# Single and paired mutations of a nanobody against the fibronectin domain of receptor-type tyrosine-protein phosphatase beta

The target is a fibronectin type-III domain of human receptor-type tyrosine-protein phosphatase beta, a cell-surface receptor. The binder is a nanobody.

Target domain: VPDKVQGVSVSNSARSDYLRVSWVHATGDFDHYEVTIKNKNNFIQTKSIPKSENECVFVQLVPGRLYSVTVTTKSGQYEANEQGNGRTIPEPVKDLTLRN

Starting nanobody: EVQLVESGGGLVQPGGSLRLSCAASGVSLSYGTVGWFRQAPGKGREFVATHNYNSYDDRTNYADSVKGRFTISRDNAGNSVYLQMNSLRAEDTAVYYCLFQDVGDSPYYRSRQYWGQGTQVTVSS

Backbone model:
Amino acid sequence: VPDKVQGVSVSNSARSDYLRVSWVHATGDFDHYEVTIKNKNNFIQTKSIPKSENECVFVQLVPGRLYSVTVTTKSGQYEANEQGNGRTIPEPVKDLTLRN
Amino acid sequence: EVQLVESGGGLVQPGGSLRLSCAASGVSLSYGTVGWFRQAPGKGREFVATHNYNSYDDRTNYADSVKGRFTISRDNAGNSVYLQMNSLRAEDTAVYYCLFQDVGDSPYYRSRQYWGQGTQVTVSS
């Protein structure tokens, strides 16, 4: 059974549409990570991340929304995971002169 | 140059206490994860404790084997991380490594993970 990651951290970098997920590398032998992000409205995305990396980003997210994140360490048929949470910044007012 | 320097290790009898310190330089401890990992001879590095801190997350986690005996803390003004270890056991013998992982401050800059060189803790009668 692989070790789970630790320190799952979710940061919005002061953005309303973006979350960065980072973690401390799992120890021991394992193949790769899978990172899953969800919100309460059945949104779900999963990314496969090589064992050499310890972060990934999700973009085009809904402003002001809480997301739950799971980082899973995969080793053959075995897995272990750890969770974190993050929230995008609410979009208080758009400035019509700064479109796009 | 970023450095994490551990201190406070040593030889202690079972049931004793030690306090490990980790002083950071070249980076200011801030939002992110601080932690302690350890490695016993012939074994892989294992998780001991983390403190995850940012605007939306303030969590402390401990390995089951150390819960109730060890306490992680951080002093951001003093740019340091601590591990108070009480009720030490022979199984706690290991090199203890300090960790800091920042959160990254924009889409263009990755988070960075920093490790210390380790401090030896030996629990023996």
């Amino acid at each position: 059974v692989p070790d789970k990651v630790q320190g799952v951290s979710v940061s919005n970098s002061a953005r309303s549409d973006y979350l960065r997920v980072s973690w401390v590398h799992a120890t021991g032998d394992f193949d790769h990570y899978e990172v899953t992000i969800k919100n309460k409205n059945n949104f779900i995305q999963t990314k496969s991340i090589p064992k050499s990396e310890n972060e990934c980003v999700f973009v085009q997210l809904v402003p002001g929304r809480l997301y739950s994140v799971t980082v899973t360490t995969k080793s053959g048929q075995y897995e272990a995971n750890e969770q974190g949470n993050g929230r995008t910044i609410p979009e208080p007012v758009k400035d019509l002169t700064l479109r796009n | 140059e970023v450095q994490l320097v551990e201190s406070g290790g040593g030889l202690v009898q079972p049931g004793g206490s030690l306090r490990l310190s980790c002083a950071a330089s070249g980076v200011s401890l801030s939002y992110g994860t601080v932690g302690w990992f350890r490695q016993a001879p012939g074994k892989g590095r294992e998780f001991v404790a983390t403190h995850n801190y940012n605007s939306y997350d303030d969590r402390t986690n401990y390995a089951d084997s150390v819960k109730g005996r060890f306490t992680i803390s951080r002093d951001n003004a003093g740019n340091s991380v601590y591990l108070q270890m009480n009720s030490l056991r022979a199984e706690d013998t290991a090199v203890y490594y300090c960790l800091f992982q920042d959160v990254g401050d924009s889409p263009y800059y990755r988070s960075r993970q920093y490790w210390g060189q380790g401090t030896q803790v030996t629990v023996s009668s």

Nothing here has been tested at the bench: the structures are predicted, and each effect is called from how well a structure prediction model rates the modelled interface. Residues are counted sequentially along each chain, not by an antibody numbering scheme.

The site combines strand residues (S9, S11, Y18, R20, S22, E55, L66 and the run from E82 to R87) with loop residues (among them Q6, G7, V8, S13, R15, W23, V24, T27 and N54). Much of it is small or polar, W23 and V24 offer an apolar surface, and R20, E82 and R87 bring charge.

In the starting model, binder CDR2 lies near target G7, V8 and R87: N52 touches G7 and hydrogen-bonds to the backbone of V8, while Y56 rests on R87. In binder CDR3, L99 meets V24, Q101 hydrogen-bonds to S22 and N54 and touches W23, P107 sits against R15 and Y18, and R110 forms a salt bridge with E53. Framework residues F37, F47 and W115 add contacts to Q6 and V24.

## The variants

1. The first variant carries N52Y/P107K, in CDR2 and CDR3. Computed binding holds level with the parent, the starting design. N52 gives up its contacts with G7 and V8, and Y52 lies against S9 instead. P107 touches R15 and Y18, whereas K107 finds no lasting partner, perhaps because its positive charge is unwelcome near R15. A new hydrogen bond from binder D57 to the backbone of N85 may offset some of the loss. The parent is unchanged.

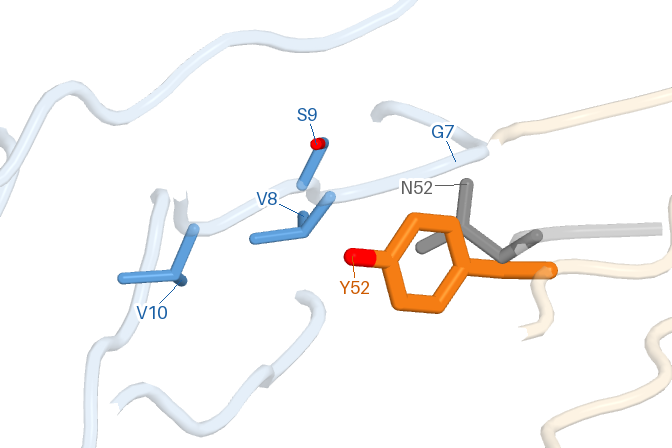
N52Y in close-up, with the old side chain gray, the new one orange and target residues G7, V8, S9 and V10 blue. Each close-up shows one of several predicted models, with close polar atoms joined by dashes; some don't hold up in repeat predictions, and the text doesn't count them.

2. The next variant joins two neighbouring CDR3 mutations, S106Y/P107W. Computed binding goes down. In the parent, the backbone of S106 hydrogen-bonds to R20, and P107 rests on R15 and Y18. With both replaced, the model finds no placement it trusts, so the new contacts cannot be read. Two large aromatic side chains arriving side by side may crowd this part of the loop, but the pair does not show which one matters more. Neither is kept.

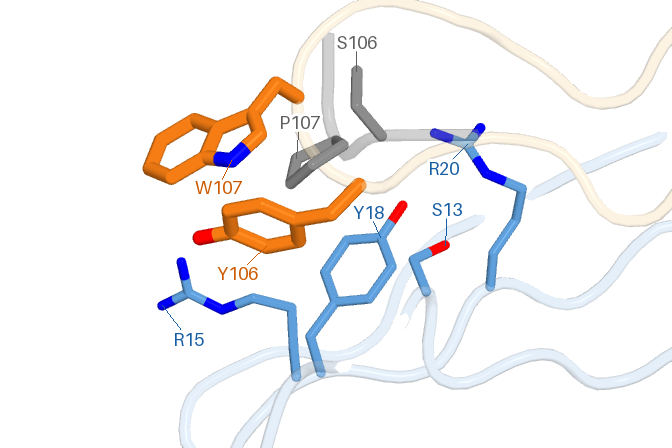
S106Y/P107W in close-up, with target residues S13, R15, Y18 and R20.

3. A single CDR3 mutation follows, Q101F. Computed binding goes up by a large margin, and F101 becomes part of the parent. Q101 hydrogen-bonds to S22 and N54 and touches W23; F101 drops those hydrogen bonds and lies across S22, W23 and V24. An aromatic, apolar ring probably suits the surface of W23 and V24 better than a polar amide does. Nearby, T33 gains contact with G7 and T50 a hydrogen bond to Q6, while R110 loses its salt bridge with E53.

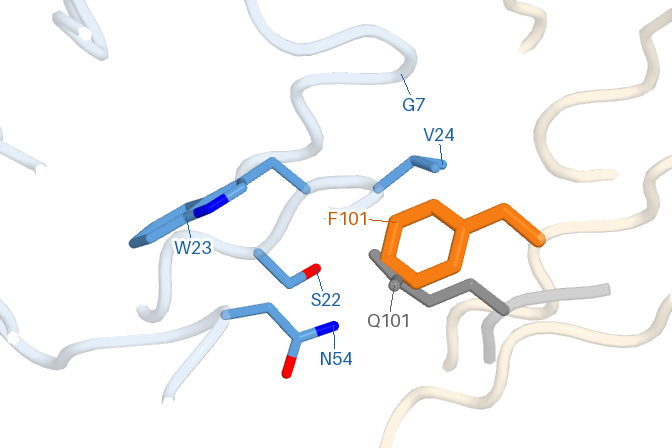
Q101F in close-up, with target residues G7, S22, W23, V24 and N54.

4. In CDR1, the mutation is T33K. Computed binding drops sharply. T33 is a small residue resting on G7 in the parent. With K33 the model no longer settles on a dependable arrangement, so no replacement contact can be described. A long, charged side chain is likely a poor substitute for a short one against a glycine. T33 stays.

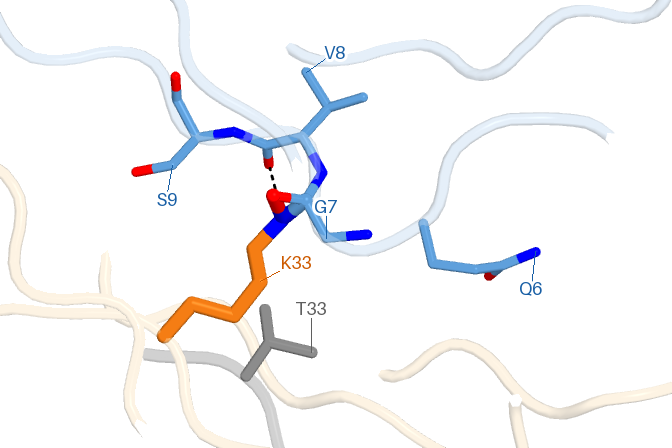
T33K in close-up, with target residues Q6, G7, V8 and S9.

5. The mutation N52D changes a CDR2 amide to an acid of nearly the same size. Computed binding goes down. N52 sits on G7, and D52 keeps only a trace of that contact. The loss spreads: T33 leaves G7, and T50 gives up both its hydrogen bond and its packing contact with Q6. S111 gains a hydrogen bond to E55, which does not make up the difference. The added negative charge may be what the site tolerates poorly. N52 remains in the parent.

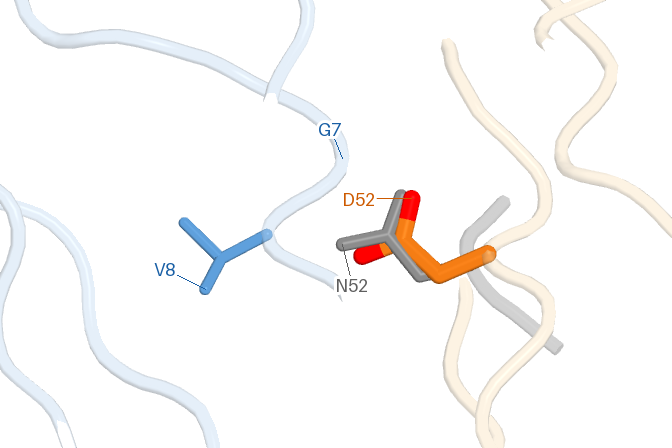
N52D in close-up, with target residues G7 and V8.

6. At the start of CDR3, the mutation is L99H. Computed binding falls a long way. L99 lies against V24, one apolar side chain on another. For H99 the model offers no reliable placement, so its contacts are unknown. Histidine is more polar than leucine, which probably makes it a weaker match for V24. L99 is retained.

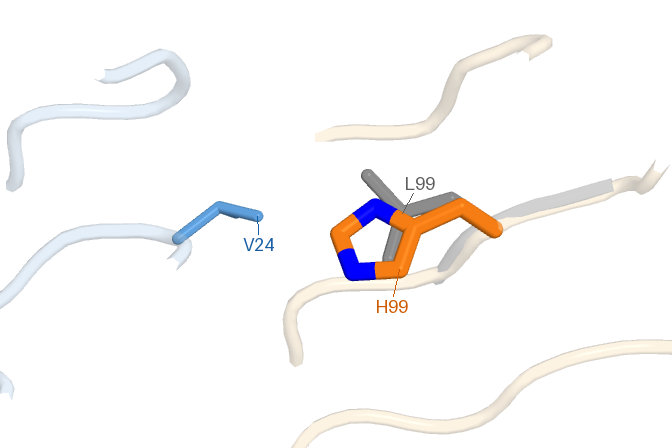
L99H in close-up, with the variant laid onto the parent's pose and target residue V24 drawn.

7. This variant pairs N54D in CDR2 with G104R in CDR3. Computed binding goes down. Both original residues make only light contact, N54 with V8 and S9 and G104 with S11, and neither replacement holds a lasting contact. T33 also loses G7, T50 its hydrogen bond to Q6 and Y56 its contact with G86, against one gain, a hydrogen bond from S111 to S22. Each mutation adds a charge that finds no partner, a plausible handicap, though the two effects cannot be separated. The parent stands.

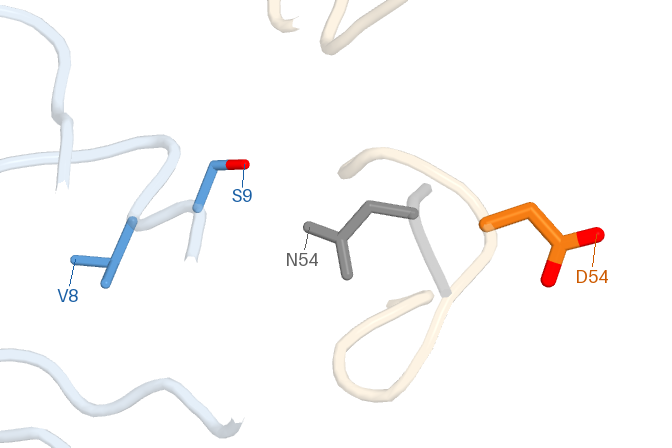
N54D in close-up, with target residues V8 and S9.

8. P107S returns to the tip of CDR3, this time alone. Computed binding is essentially unchanged. P107 now rests on S13 in the parent, and the smaller S107 only grazes it. Elsewhere D57 reaches G84 and R110 forms a salt bridge with E55. These gains may balance the weaker contact at S13. The proline is kept.

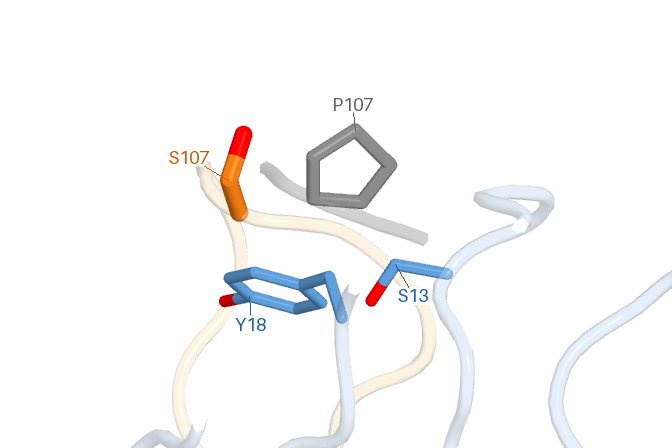
P107S in close-up, with target residues S13 and Y18.

9. Two adjacent CDR3 residues change together in V103I/G104S. Computed binding goes down. The direct contacts hardly suggest it: I103 stays on S9 as V103 does, and S104 touches S11 and R20 lightly where G104 touches only S11. The losses lie elsewhere, as T33 leaves G7, R59 loses its hydrogen bond to the backbone of Q83 and N61 loses its bond to E82. R110 regains a salt bridge with E53. The slight extra bulk may disturb the fit, but the cause is not clear. Neither mutation is adopted.

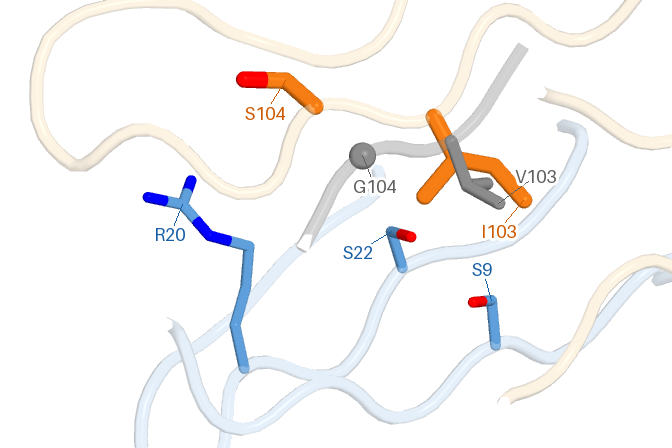
V103I/G104S in close-up, with target residues S9, R20 and S22.

10. F101Y/Y109S tests position 101 again, with a second CDR3 change. Computed binding goes down, and the whole pose shifts. F101 covers S22, W23 and V24; Y101 instead touches G7, S9 and S22 and hydrogen-bonds to the backbone of G7. S109 keeps the backbone hydrogen bond to R20 that Y109 makes. T50 loses its bond to Q6, while F37 recovers contacts with Q6 and V24. Tyrosine's added hydroxyl may fit poorly against the apolar surface, though Y109S could contribute. F101 stays.

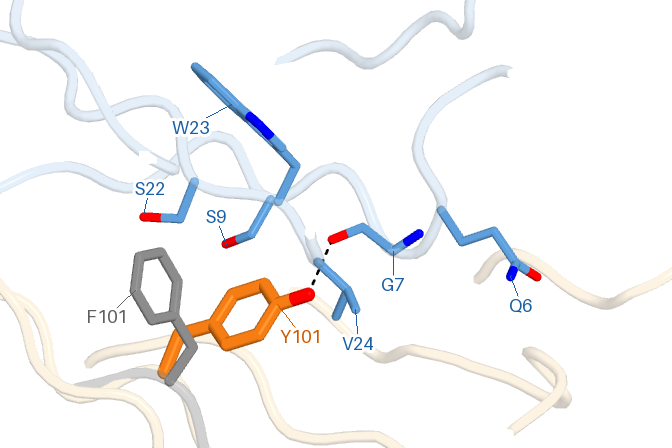
F101Y in close-up, with the old binder laid onto the new pose and target residues Q6, G7, S9, S22, W23 and V24 drawn.

11. Here the CDR3 pair is F101N/R112Y. Computed binding goes down. N101 hydrogen-bonds to S22, N54 and the backbone of W23, but the broad contact F101 makes with S22, W23 and V24 is gone. Position 112 has no lasting target contact before or after. T50 also loses Q6, and Y56 loses G86. Polar bonds seem not to repay the lost aromatic surface, with the caveat that two residues changed. The parent is unaltered.

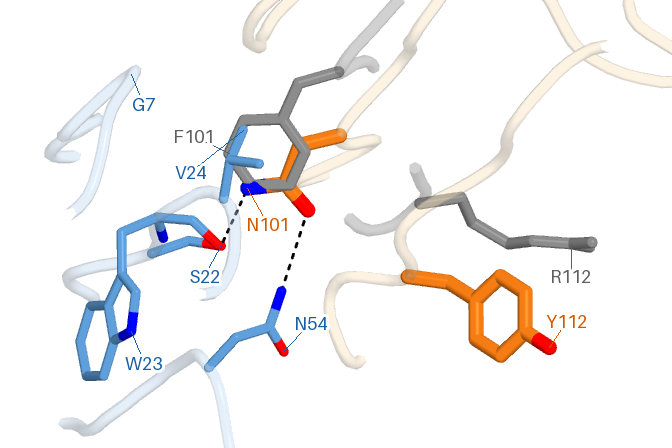
F101N/R112Y in close-up, with target residues G7, S22, W23, V24 and N54.

12. The CDR2 mutation Y56A stands alone. Computed binding goes down. Y56 spans N85, G86 and R87; A56 reaches only G86. Over in CDR3, P107 trades its contact with S13 for one with Y18. The simplest reading is size, since alanine is too small to cover the same stretch of target. Y56 is kept.

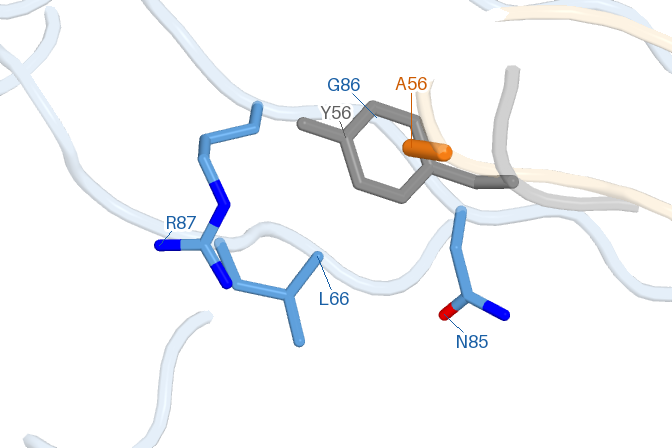
Y56A in close-up, with target residues L66, N85, G86 and R87.

13. Position 101 takes the largest aromatic in F101W/R110H. Computed binding falls heavily. The parent has F101 on S22, W23 and V24, and R110 without a lasting contact. The model gives no trustworthy pose for either new residue. Tryptophan may simply be too bulky for the space phenylalanine fills, but R110H travels with it, so the blame is unassigned. Both are dropped.

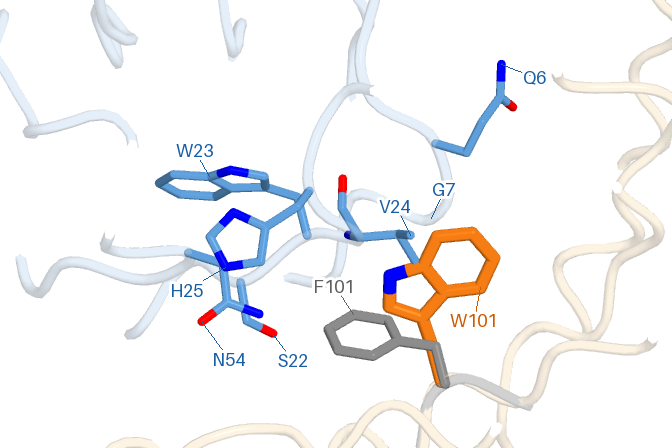
F101W in close-up, with the variant laid onto the parent's pose and target residues Q6, G7, S22, W23, V24, H25 and N54 drawn.

14. The next CDR3 pair is F101I/S106D. Computed binding goes down. I101 touches G7 alone, giving up S22, W23 and V24. At 106, the backbone of D106 gains a hydrogen bond to R20, where S106 only brushes S13 and R20. T50 loses both contacts with Q6. Isoleucine is apolar but has no aromatic ring, which may be why it does not replace phenylalanine; S106D leaves some doubt. The parent carries on.

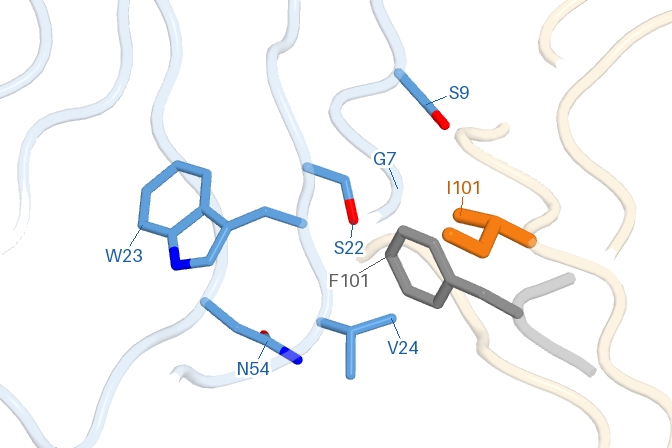
F101I in close-up, with target residues G7, S9, S22, W23, V24 and N54.

15. Two CDR2 positions change in N54Y/R59G. Computed binding drops steeply. N54 makes light contact with V8 and S9, while R59 forms a salt bridge with E82 and hydrogen-bonds to the backbone of Q83. No dependable pose emerges for the variant. Glycine has no side chain with which to restore the arginine's bonds, a likely part of the loss, but N54Y may share in it. Both original residues stay.

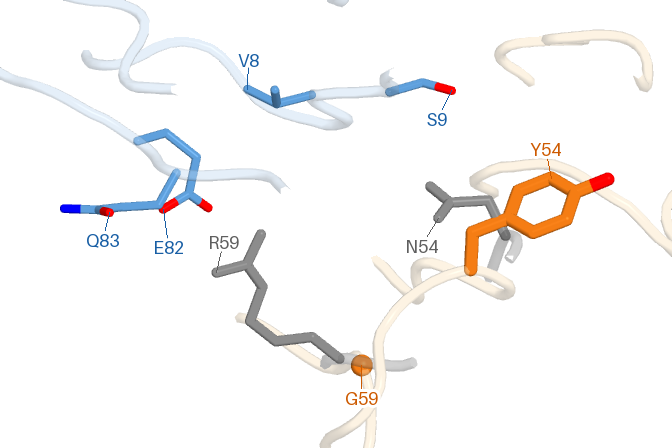
N54Y/R59G in close-up, with the variant laid onto the parent's pose and target residues V8, S9, E82 and Q83 drawn.

16. Y53V/Y56L swaps two CDR2 tyrosines for aliphatic residues. Computed binding goes up, and both mutations join Q101F in the parent. Position 53 has no lasting target contact in either form. L56 keeps N85 and G86 but gives up R87, and D57 gains contact with G84. Leucine may be large enough to hold the part of the contact that counts. The contacts do not fully explain the gain, and the pair leaves the credit shared.

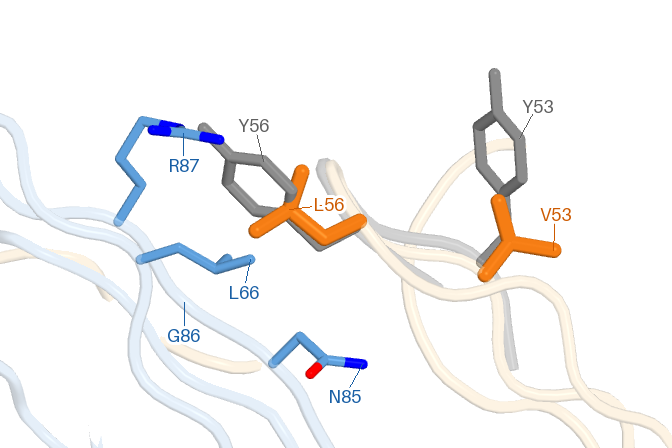
Y53V/Y56L in close-up, with target residues L66, N85, G86 and R87.

17. N52R/V103L alters CDR2 and CDR3 in the new parent. Computed binding falls far. On contacts alone this is surprising: R52 keeps G7 and the hydrogen bond to the backbone of V8 and adds one to Q83, while L103 holds S9 and adds S11 and R20. D57, however, loses G84 and its hydrogen bond to the backbone of N85. The added bulk and charge may strain the fit, but the contacts do not settle it. N52 and V103 remain.

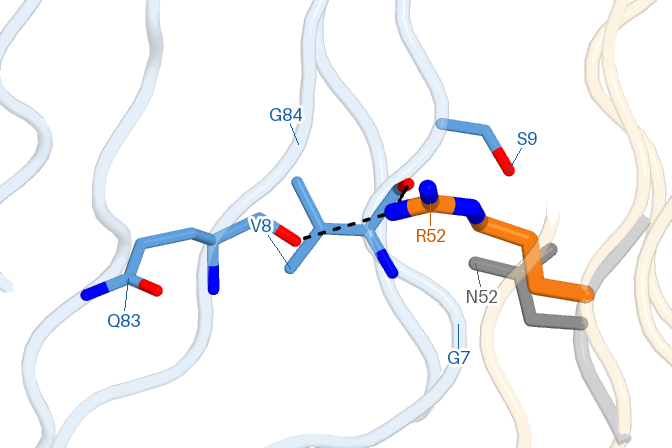
N52R in close-up, with target residues G7, V8, S9, Q83 and G84.

18. F101Q restores the original residue at 101 within the current parent. Computed binding goes down. Q101 hydrogen-bonds to the backbone of W23 and touches W23 and V24, but loses S22. Q113 also gives up V24 and its hydrogen bond to the backbone of H25. New bonds from N52 to S9 and from R110 to E53 do not compensate. A polar amide again appears less suited to this apolar surface than an aromatic ring. F101 stays.

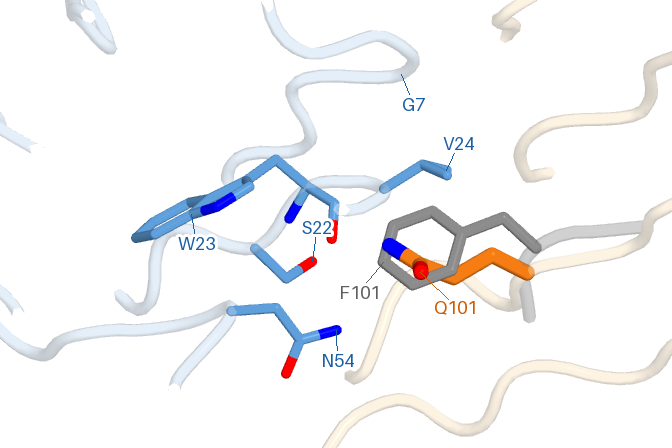
F101Q in close-up, with target residues G7, S22, W23, V24 and N54.

## The best design

The best design overall carries Q101F/Y53V/Y56L, and its computed binding is far above that of the start.

Final nanobody: EVQLVESGGGLVQPGGSLRLSCAASGVSLSYGTVGWFRQAPGKGREFVATHNVNSLDDRTNYADSVKGRFTISRDNAGNSVYLQMNSLRAEDTAVYYCLFFDVGDSPYYRSRQYWGQGTQVTVSS

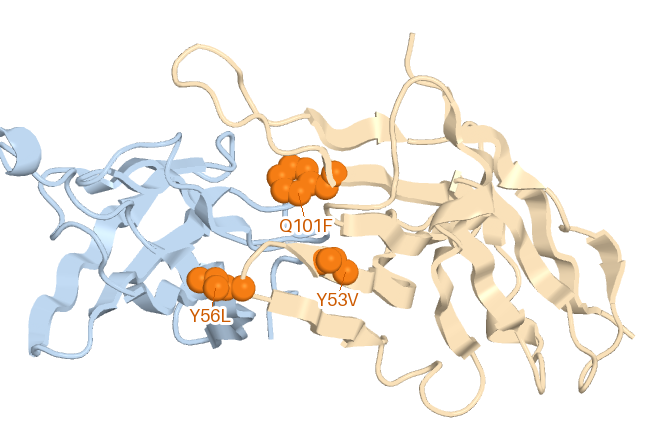
The whole final complex, with the target pale blue, the binder pale orange and the side chains that differ from the start as orange spheres.

## What this target wants from a binder

The predictions favor an apolar centre in CDR3. Position 101 should be phenylalanine, lying over target S22, W23 and V24. Glutamine is worse in a direct swap; tyrosine, asparagine, isoleucine and tryptophan also fare worse, each alongside a second mutation. Position 99 should stay leucine against V24, and histidine is to be avoided.

Around G7, small and neutral is the safer choice. T33 should not become lysine. N52 is best left alone: aspartate is worse, arginine is far worse in a pair, and tyrosine is merely level in another pair. V103, beside S9, is also best kept, since both larger aliphatic replacements come in losing pairs.

Along the strand from E82 to N85, position 56 needs a side chain of some size. Alanine is too little, and leucine does well together with Y53V. R59 answers the negative charge of E82 and is worth keeping, though its removal is tested only with N54Y. N54 shows no gain from aspartate or tyrosine, again only in pairs.

P107 is more forgiving: serine is level alone and lysine level in a pair, while tryptophan beside S106Y is worse. More broadly, added hydrogen bonds do not reliably raise computed binding here; keeping F101 on its apolar surface appears to matter more.